# Designing a nanobody against a Lachnoanaerobaculum phage tail protein

The target, a phage tail protein from Lachnoanaerobaculum, or possibly one domain of it: MRDRIYIAELGDTWDSISFKIYEDEFRIELLMNANKDLMHIFVFGGGERVKIPELHEDVSSSLPDWRK

The starting nanobody, numbered sequentially along its chain: QVQLVESGGGLVQPGGRLRLSCAASGFETFIILMQWYRQSPGTERELVAAILMMSDRKDYGDSVKGRFTISRDNAKTTVYLEMNSLKPEDTATYYCSAFSPAGRYWGRGTQVTVSS

Predicted structure:
Amino acid sequence: MRDRIYIAELGDTWDSISFKIYEDEFRIELLMNANKDLMHIFVFGGGERVKIPELHEDVSSSLPDWRK
Amino acid sequence: QVQLVESGGGLVQPGGRLRLSCAASGFETFIILMQWYRQSPGTERELVAAILMMSDRKDYGDSVKGRFTISRDNAKTTVYLEMNSLKPEDTATYYCSAFSPAGRYWGRGTQVTVSS
């Protein structure tokens, strides 16, 4: 199974890409974790290849990590 | 060193109000998302409110929508949770969380108790 690729546009942000793809600005953690080599980007310059993971309906139930 | 410090919790009567604060310090990268979570004994952790630091977009859990407001100061170093019309079921430990390129961070929590 291959992740879909979104080609970033000039001025994109993680939340704008999240909205374009998932119709939900708040999926940025999913996106950023799938694109660790791009995580440093604050505002996209255009042309970056952003991996688009499948959205899972099962939200995290993990306990907070107190030690980080 | 990275720290998230919650404050403003306490004991309040039903119908009362409290304002929680979360002060972030020591981050070397930008913070993209800040959230408030809560958990009471014997229950699962619940997302309460979230704010996107780049766009100022906000979201709330259904059980608190209309009663709670997340906000931040102009310097973007402190995030607040204004809690109004408090109910006994709002009793919980409230945790601040921040997500950045370096990872997700959690505060130690502040207790809110709503009791008559």

All structures and binding effects here are computed estimates, untested by experiment.

## 1. Phe30→Pro

Would Phe30→Pro, in CDR1, be worth keeping? Not especially; predicted binding barely changes, and the starting design remains the current lead. Phenylalanine lies against the target's His40, Ile41 and Phe42, while proline reaches only Phe42. The large ring appears dispensable.

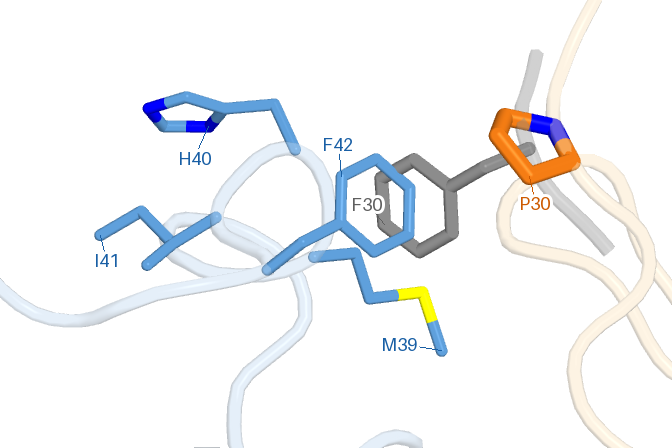
Phe30→Pro beside target residues Met39 to Phe42, with the old side chain gray, the new one orange and the target's residues blue. These views use one predicted model apiece and draw its polar contacts as dashes; the text goes by what most predictions agree on, which may be fewer bonds.

## 2. Ile32→Met

Is Ile32→Met, in CDR1, an improvement? Yes, a predicted improvement, and it becomes the current lead. Isoleucine touches the target's Trp14, Ile28 and Met32; methionine keeps Trp14 and Met32 but gives up Ile28. The gain may come from a flexible, unbranched chain settling more comfortably on this hydrophobic patch.

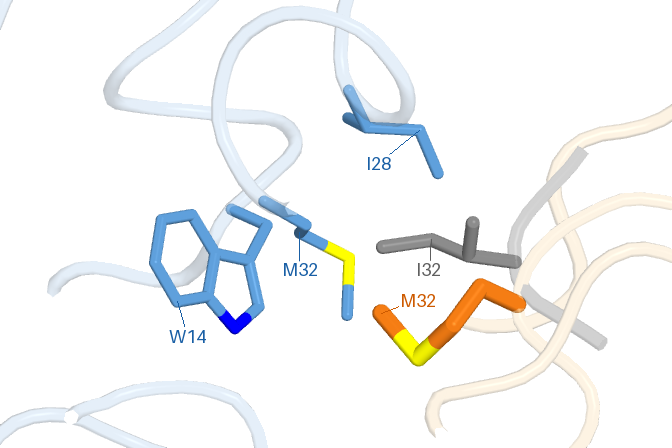
Ile32→Met with the target's Trp14, Ile28 and Met32.

## 3. Ala50→Leu + Phe99→Trp

Is Ala50→Leu + Phe99→Trp predicted to improve on the current lead? No, it is a large step backward, with no reliable placement on the target. In the lead, Ala50 in CDR2 meets the target's Phe26, and Phe99 in CDR3 rests on its helical Glu29 and Met32. Both replacements are bulkier, so either could crowd the interface.

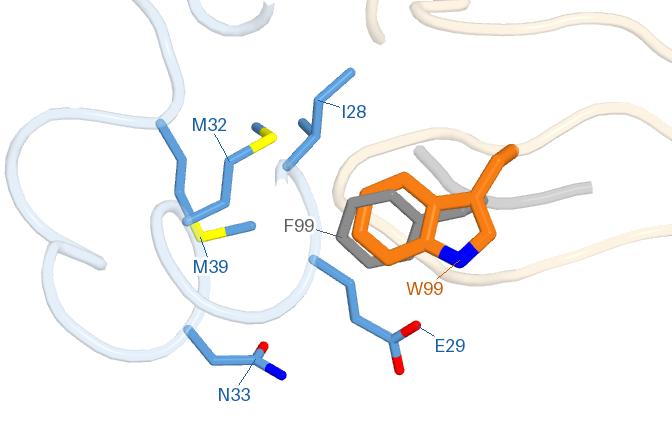
Phe99→Trp with the target's Glu29, Met32 and Met39.

## 4. Met32→Leu + Met54→Leu

Can Met32→Leu + Met54→Leu be regarded as beneficial? No, the pair is modeled as detrimental and is dropped. In CDR1, Leu32 trades the target's Trp14 for Ile28, while in CDR2, Leu54 keeps methionine's partners, Thr13 and Phe42. Suspicion falls on position 32, though the mutations are not separated here.

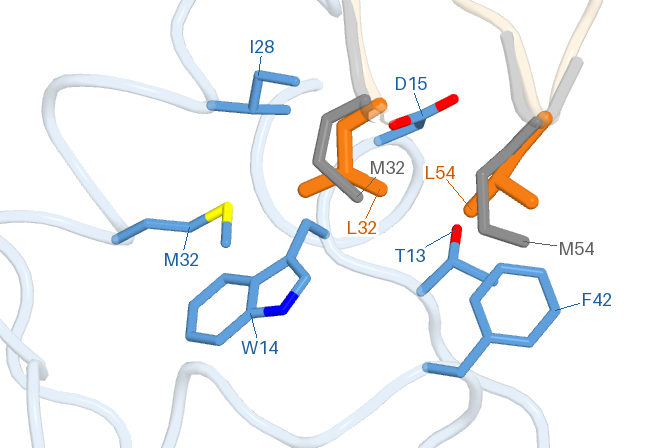
Met32→Leu + Met54→Leu with the target's Thr13, Trp14, Ile28 and Phe42.

## 5. Phe99→Ser

Would Phe99→Ser be expected to raise or lower binding? Lower it, sharply, and the model finds no convincing complex. A small polar side chain cannot cover the target's Glu29 and Met32 as the ring does. Since this mutation comes alone, it points to Phe99 as an anchor.

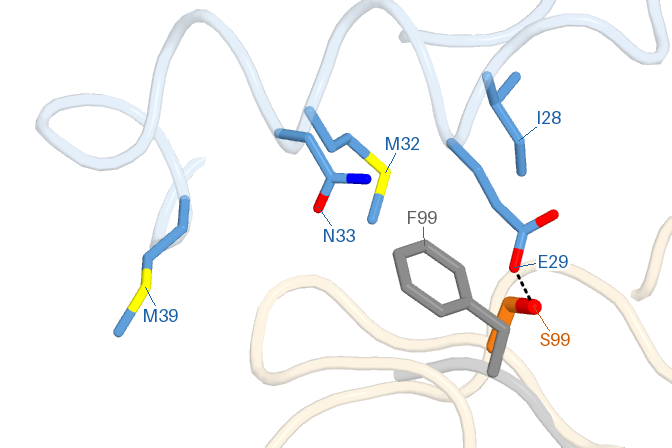
Phe99→Ser with the target's Glu29, Met32 and Met39.

## 6. Phe30→Pro + Pro101→Leu + Arg104→Lys

Would Phe30→Pro + Pro101→Leu + Arg104→Lys be worth adopting? Yes, predicted binding improves, and this becomes the current lead. Pro30 keeps the contact with the target's Phe42. In CDR3, position 101 shifts from the target's Met39 to Phe42, and Lys104 preserves the salt bridge to Glu29 while also lying against that residue.

Elsewhere, the binder's Phe99 picks up Met39 and its Ser55 loses a hydrogen bond to Asp15. Pro30 was neutral alone, which hints at the CDR3 changes without singling out either.

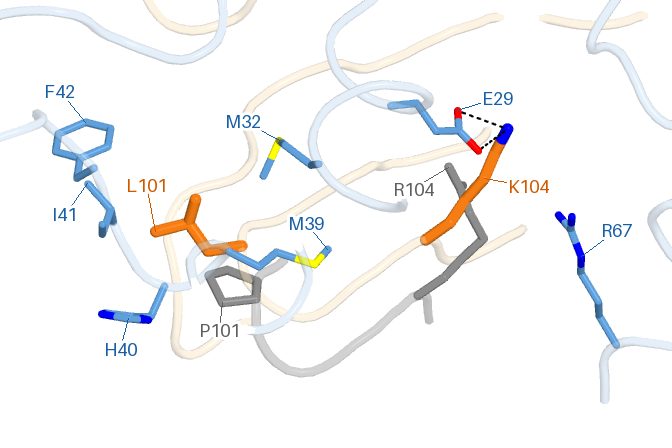
Pro101→Leu + Arg104→Lys with the target's Glu29, Met39 and Phe42.

## 7. Lys58→Pro + Phe99→Tyr + Ser100→Arg

Does Lys58→Pro + Phe99→Tyr + Ser100→Arg improve on the current lead? No, it is predicted to be far worse, and its docking is uncertain. Lys58 in CDR2 and Ser100 in CDR3 only graze the target, whereas Phe99 now spans its Glu29, Met32, Asn33 and Met39. A buried hydroxyl, a bulky arginine or a proline-constrained backbone could each be responsible.

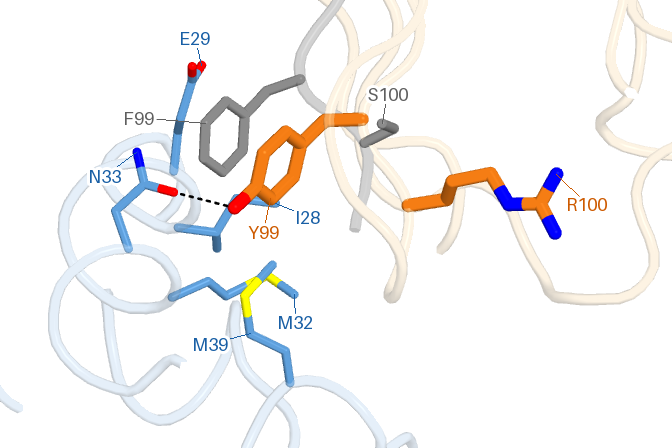
Phe99→Tyr + Ser100→Arg with the target's Glu29, Met32, Asn33 and Met39.

## 8. Leu52→Trp

Is Leu52→Trp, in CDR2, predicted to be an improvement? No, it is a severe setback, leaving no dependable binding arrangement. Leucine nestles among the target's Asp15, Glu25, Phe26 and Ile28. So enclosed a site probably cannot hold an indole ring.

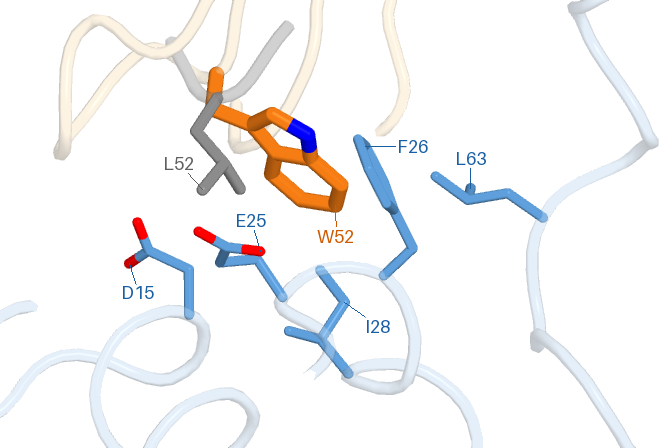
Leu52→Trp with the target's Asp15, Glu25, Phe26 and Ile28.

## 9. Lys58→Thr

Can Lys58→Thr be considered helpful for engaging the target? Yes, it is computed to be beneficial and becomes the current lead. Both residues merely brush the target's Phe26, though the binder's Leu101 gains a contact with His40. Local contacts do not explain the result; threonine may steady this stretch of CDR2.

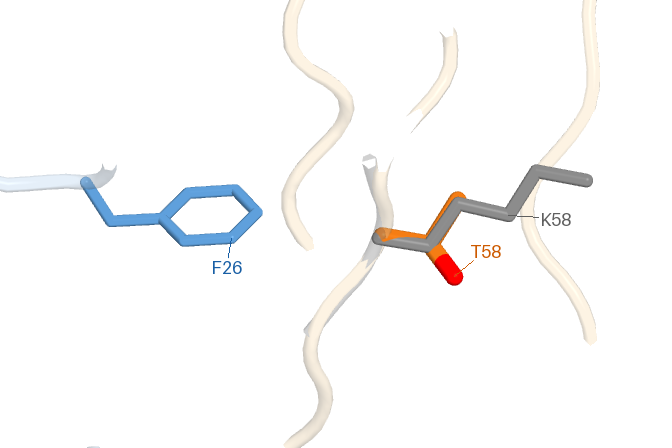
Lys58→Thr near the target's Phe26, with the old binder laid onto the new pose.

## 10. Arg57→Val + Asp59→Pro

Should Arg57→Val + Asp59→Pro raise or lower binding? Lower it greatly, by prediction, with no trustworthy pose. In the lead's CDR2, Arg57 forms a salt bridge with the target's Glu25, and Asp59 lies against Phe26. Valine cannot pair with an acid, and proline may distort the backbone; either could account for the loss.

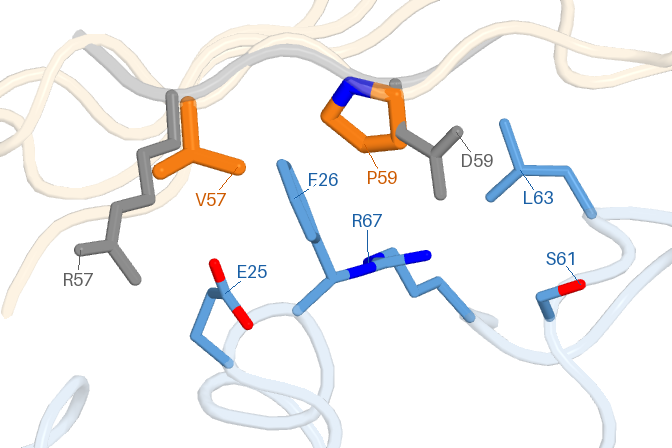
Arg57→Val + Asp59→Pro near the target's Glu25 and Phe26, with the variant laid onto the earlier design's pose.

## 11. Pro30→Ser + Met54→Gly + Phe99→Leu

Would Pro30→Ser + Met54→Gly + Phe99→Leu be worth keeping? No, predicted binding declines steeply. Ser30 still touches the target's Phe42, but Gly54, lacking a side chain, lets go of Thr13 and Phe42. Leu99 keeps the target's Glu29 and Met32 and gains Ile28, yet loses Asn33 and Met39. Stripping hydrophobic surface from several sites is a plausible cause.

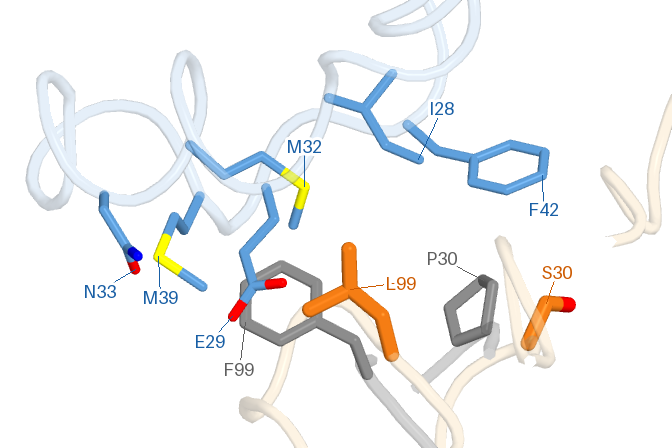
Pro30→Ser + Phe99→Leu with the target's Glu29, Met32, Asn33, Met39 and Phe42.

## 12. Met54→Leu + Arg57→Lys

Is Met54→Leu + Arg57→Lys an improvement? Yes, the model favors it, and it becomes the current lead. Leu54 retains the target's Thr13 and Phe42. Lys57 keeps the Glu25 salt bridge and adds contact with Phe26, which suits a side chain with a hydrocarbon stem and a charged tip. The credit cannot be divided, but tolerance of Leu54 here strengthens the suspicion against Leu32 in design 4.

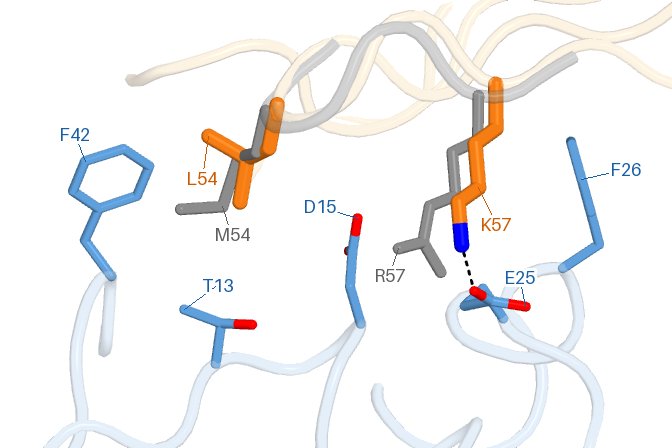
Met54→Leu + Arg57→Lys with the target's Thr13, Glu25, Phe26 and Phe42.

## 13. Leu52→Ile

Is Leu52→Ile predicted to outdo the current lead? No, it is a step backward. Isoleucine keeps the target's Glu25 and Phe26 but exchanges hydrophobic Ile28 for charged Asp15. The two side chains are the same size, so the position of the branch seems to matter.

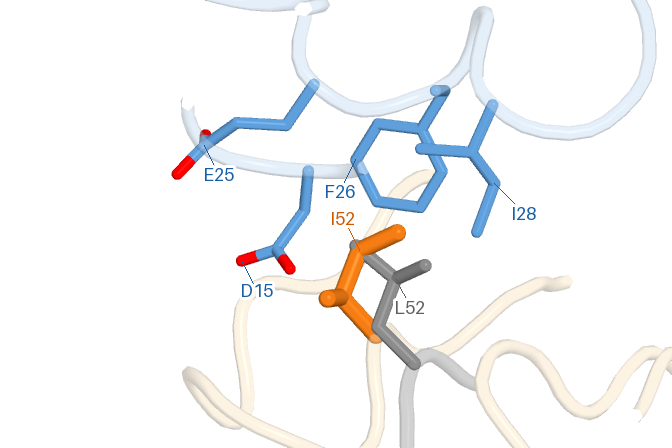
Leu52→Ile with the target's Asp15, Glu25, Phe26 and Ile28.

## 14. Asp59→Tyr

Can Asp59→Tyr be regarded as beneficial? No, it is predicted to be detrimental. Tyrosine touches the target's Phe26 just as aspartate does, and the binder's Tyr37 even gains a contact with Pro64. The contacts offer no explanation for the decline.

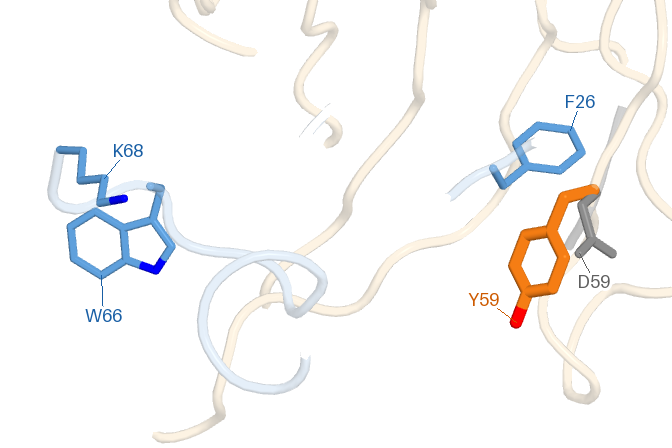
Asp59→Tyr with the target's Phe26, Trp66 and Lys68.

## 15. Pro30→Leu

Would Pro30→Leu be expected to raise or lower binding? Lower it, most likely. Leucine still meets the target's Phe42, but other binder residues shift: Met32 moves from Phe42 to Trp14, Leu54 loses Thr13, and Leu101 loses Ile41. In this design, proline may help hold CDR1 in a shape that suits its neighbors.

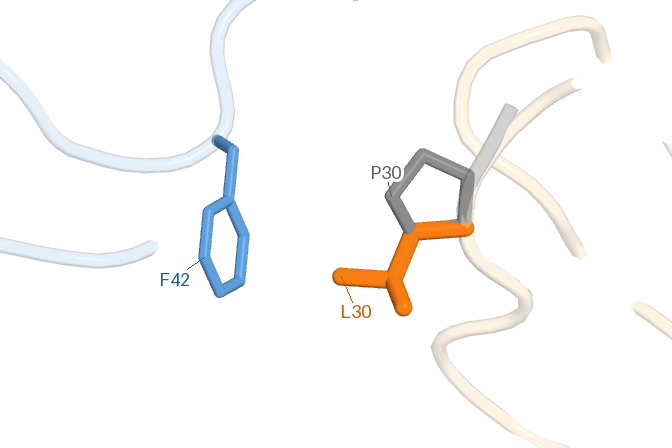
Pro30→Leu beside the target's Phe42.

## 16. Leu101→Gln

If Leu101→Gln were adopted, would it be worth keeping? No, modeled binding falls sharply. Leucine lies along the target's loop of His40, Ile41 and Phe42; glutamine reaches only Met39 and His40. The binder's Leu54 also loses Phe42, and its Phe99 loses Met39. Leaving the hydrophobic Ile41 and Phe42 seems to loosen the surrounding interface.

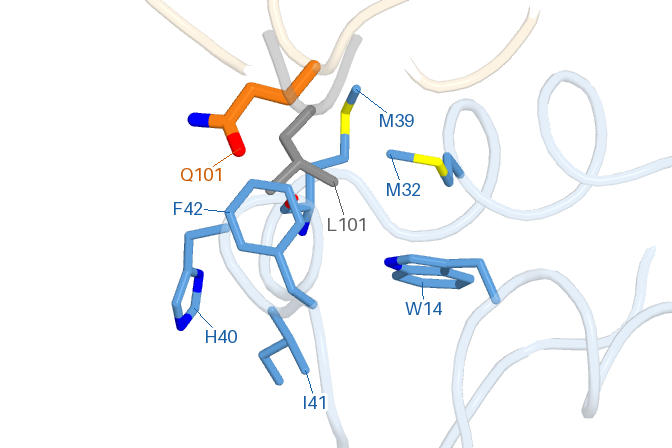
Leu101→Gln with the target's Met39, His40, Ile41 and Phe42.

## 17. Lys57→Phe + Thr58→Ile + Lys104→His

Is Lys57→Phe + Thr58→Ile + Lys104→His an improvement? No, it is predicted to be much worse, and the model cannot place it with confidence. The lead's lysines pair with the target's Glu25 and Glu29, while Thr58 is peripheral. Phenylalanine is uncharged and histidine mostly so, making the loss of both salt bridges a likely, though unisolated, cause.

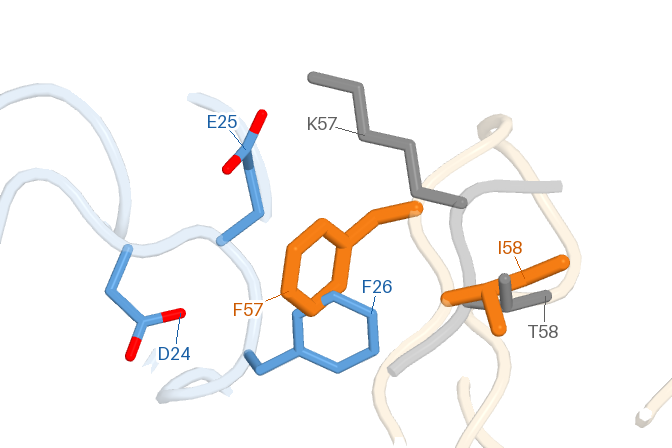
Lys57→Phe + Thr58→Ile near the target's Asp24, Glu25 and Phe26, with the variant laid onto the earlier design's pose.

## 18. Gly103→Ile

Is Gly103→Ile, in CDR3, predicted to improve on the current lead? No, it is a major step backward. Glycine just skims the target's Met39, and isoleucine makes no lasting contact. Meanwhile the binder's Phe99 loses Met39, Leu101 slips from Ile41 toward Met39, and Leu54 loses Thr13. Glycine may permit a loop shape that a branched residue resists.

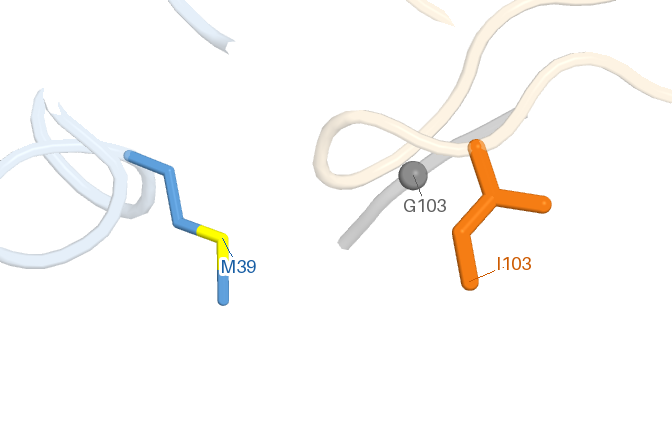
Gly103→Ile near the target's Met39.

## 19. Leu101→Ile

Can Leu101→Ile be regarded as beneficial? No, it is computed to be highly detrimental. Like glutamine, isoleucine touches the target's Met39 and His40 while abandoning Ile41 and Phe42, and the binder's Phe99 again loses Met39. Hydrophobicity alone is apparently insufficient; this loop seems to need leucine's shape.

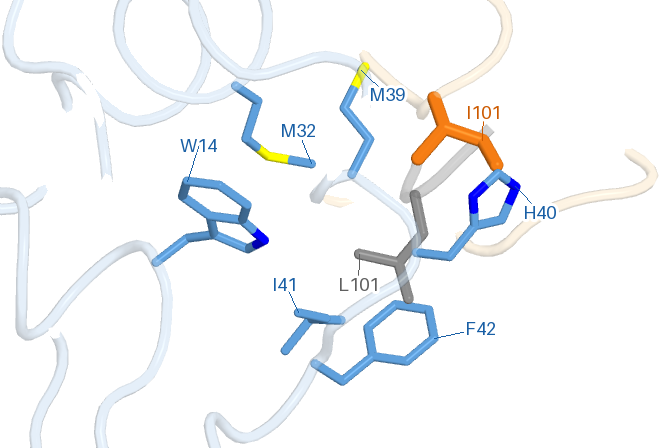
Leu101→Ile with the target's Met39, His40, Ile41 and Phe42.

## What this target wants from a binder

The best design is design 12, predicted to bind far better than the start, with a confidently modeled interface. It carries Phe30→Pro + Ile32→Met + Met54→Leu + Arg57→Lys + Lys58→Thr + Pro101→Leu + Arg104→Lys.

Its sequence: QVQLVESGGGLVQPGGRLRLSCAASGFETPIMLMQWYRQSPGTERELVAAILMLSDKTDYGDSVKGRFTISRDNAKTTVYLEMNSLKPEDTATYYCSAFSLAGKYWGRGTQVTVSS

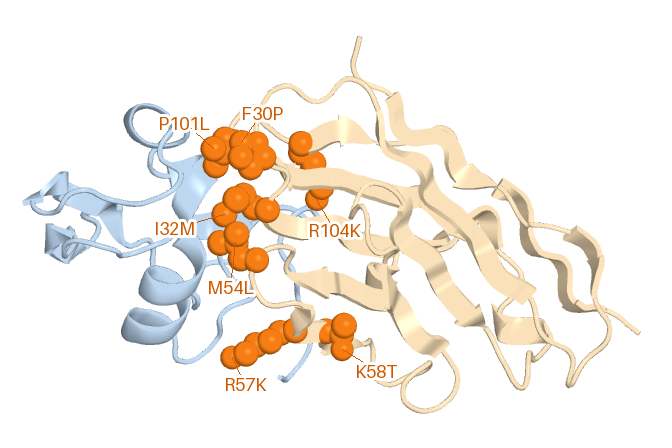
The final complex, with the target pale blue, the binder pale orange and side chains that differ from the start as orange spheres.

The predictions favor closely fitted hydrophobic side chains. The binder's Phe99 covers the target's Glu29, Met32, Asn33 and Met39, and every design that replaces it fares far worse. Leu101 lies along the target's His40 to Phe42, with the binder's Pro30, Met32 and Leu54 also gathering around Phe42. Leu52 fits against the target's Glu25, Phe26 and Ile28, supported at Phe26 by the binder's Leu33, Ala50 and Asp59. In the framework, Leu47 meets the target's Pro64 and Trp66.

They also favor positive charge at binder positions 57 and 104, opposite the target's Glu25 and Glu29, although those charges are only ever removed alongside other changes. At the edges, they prefer threonine at 58 and glycine at 103.

What they discourage is shrinking Phe99, adding bulk at 52, 59 or 103, and replacing Pro30 with leucine or Leu101 with glutamine. Even isoleucine is a poorer choice than leucine at 52 and 101, so the modeled interface appears to reward shape as well as chemistry.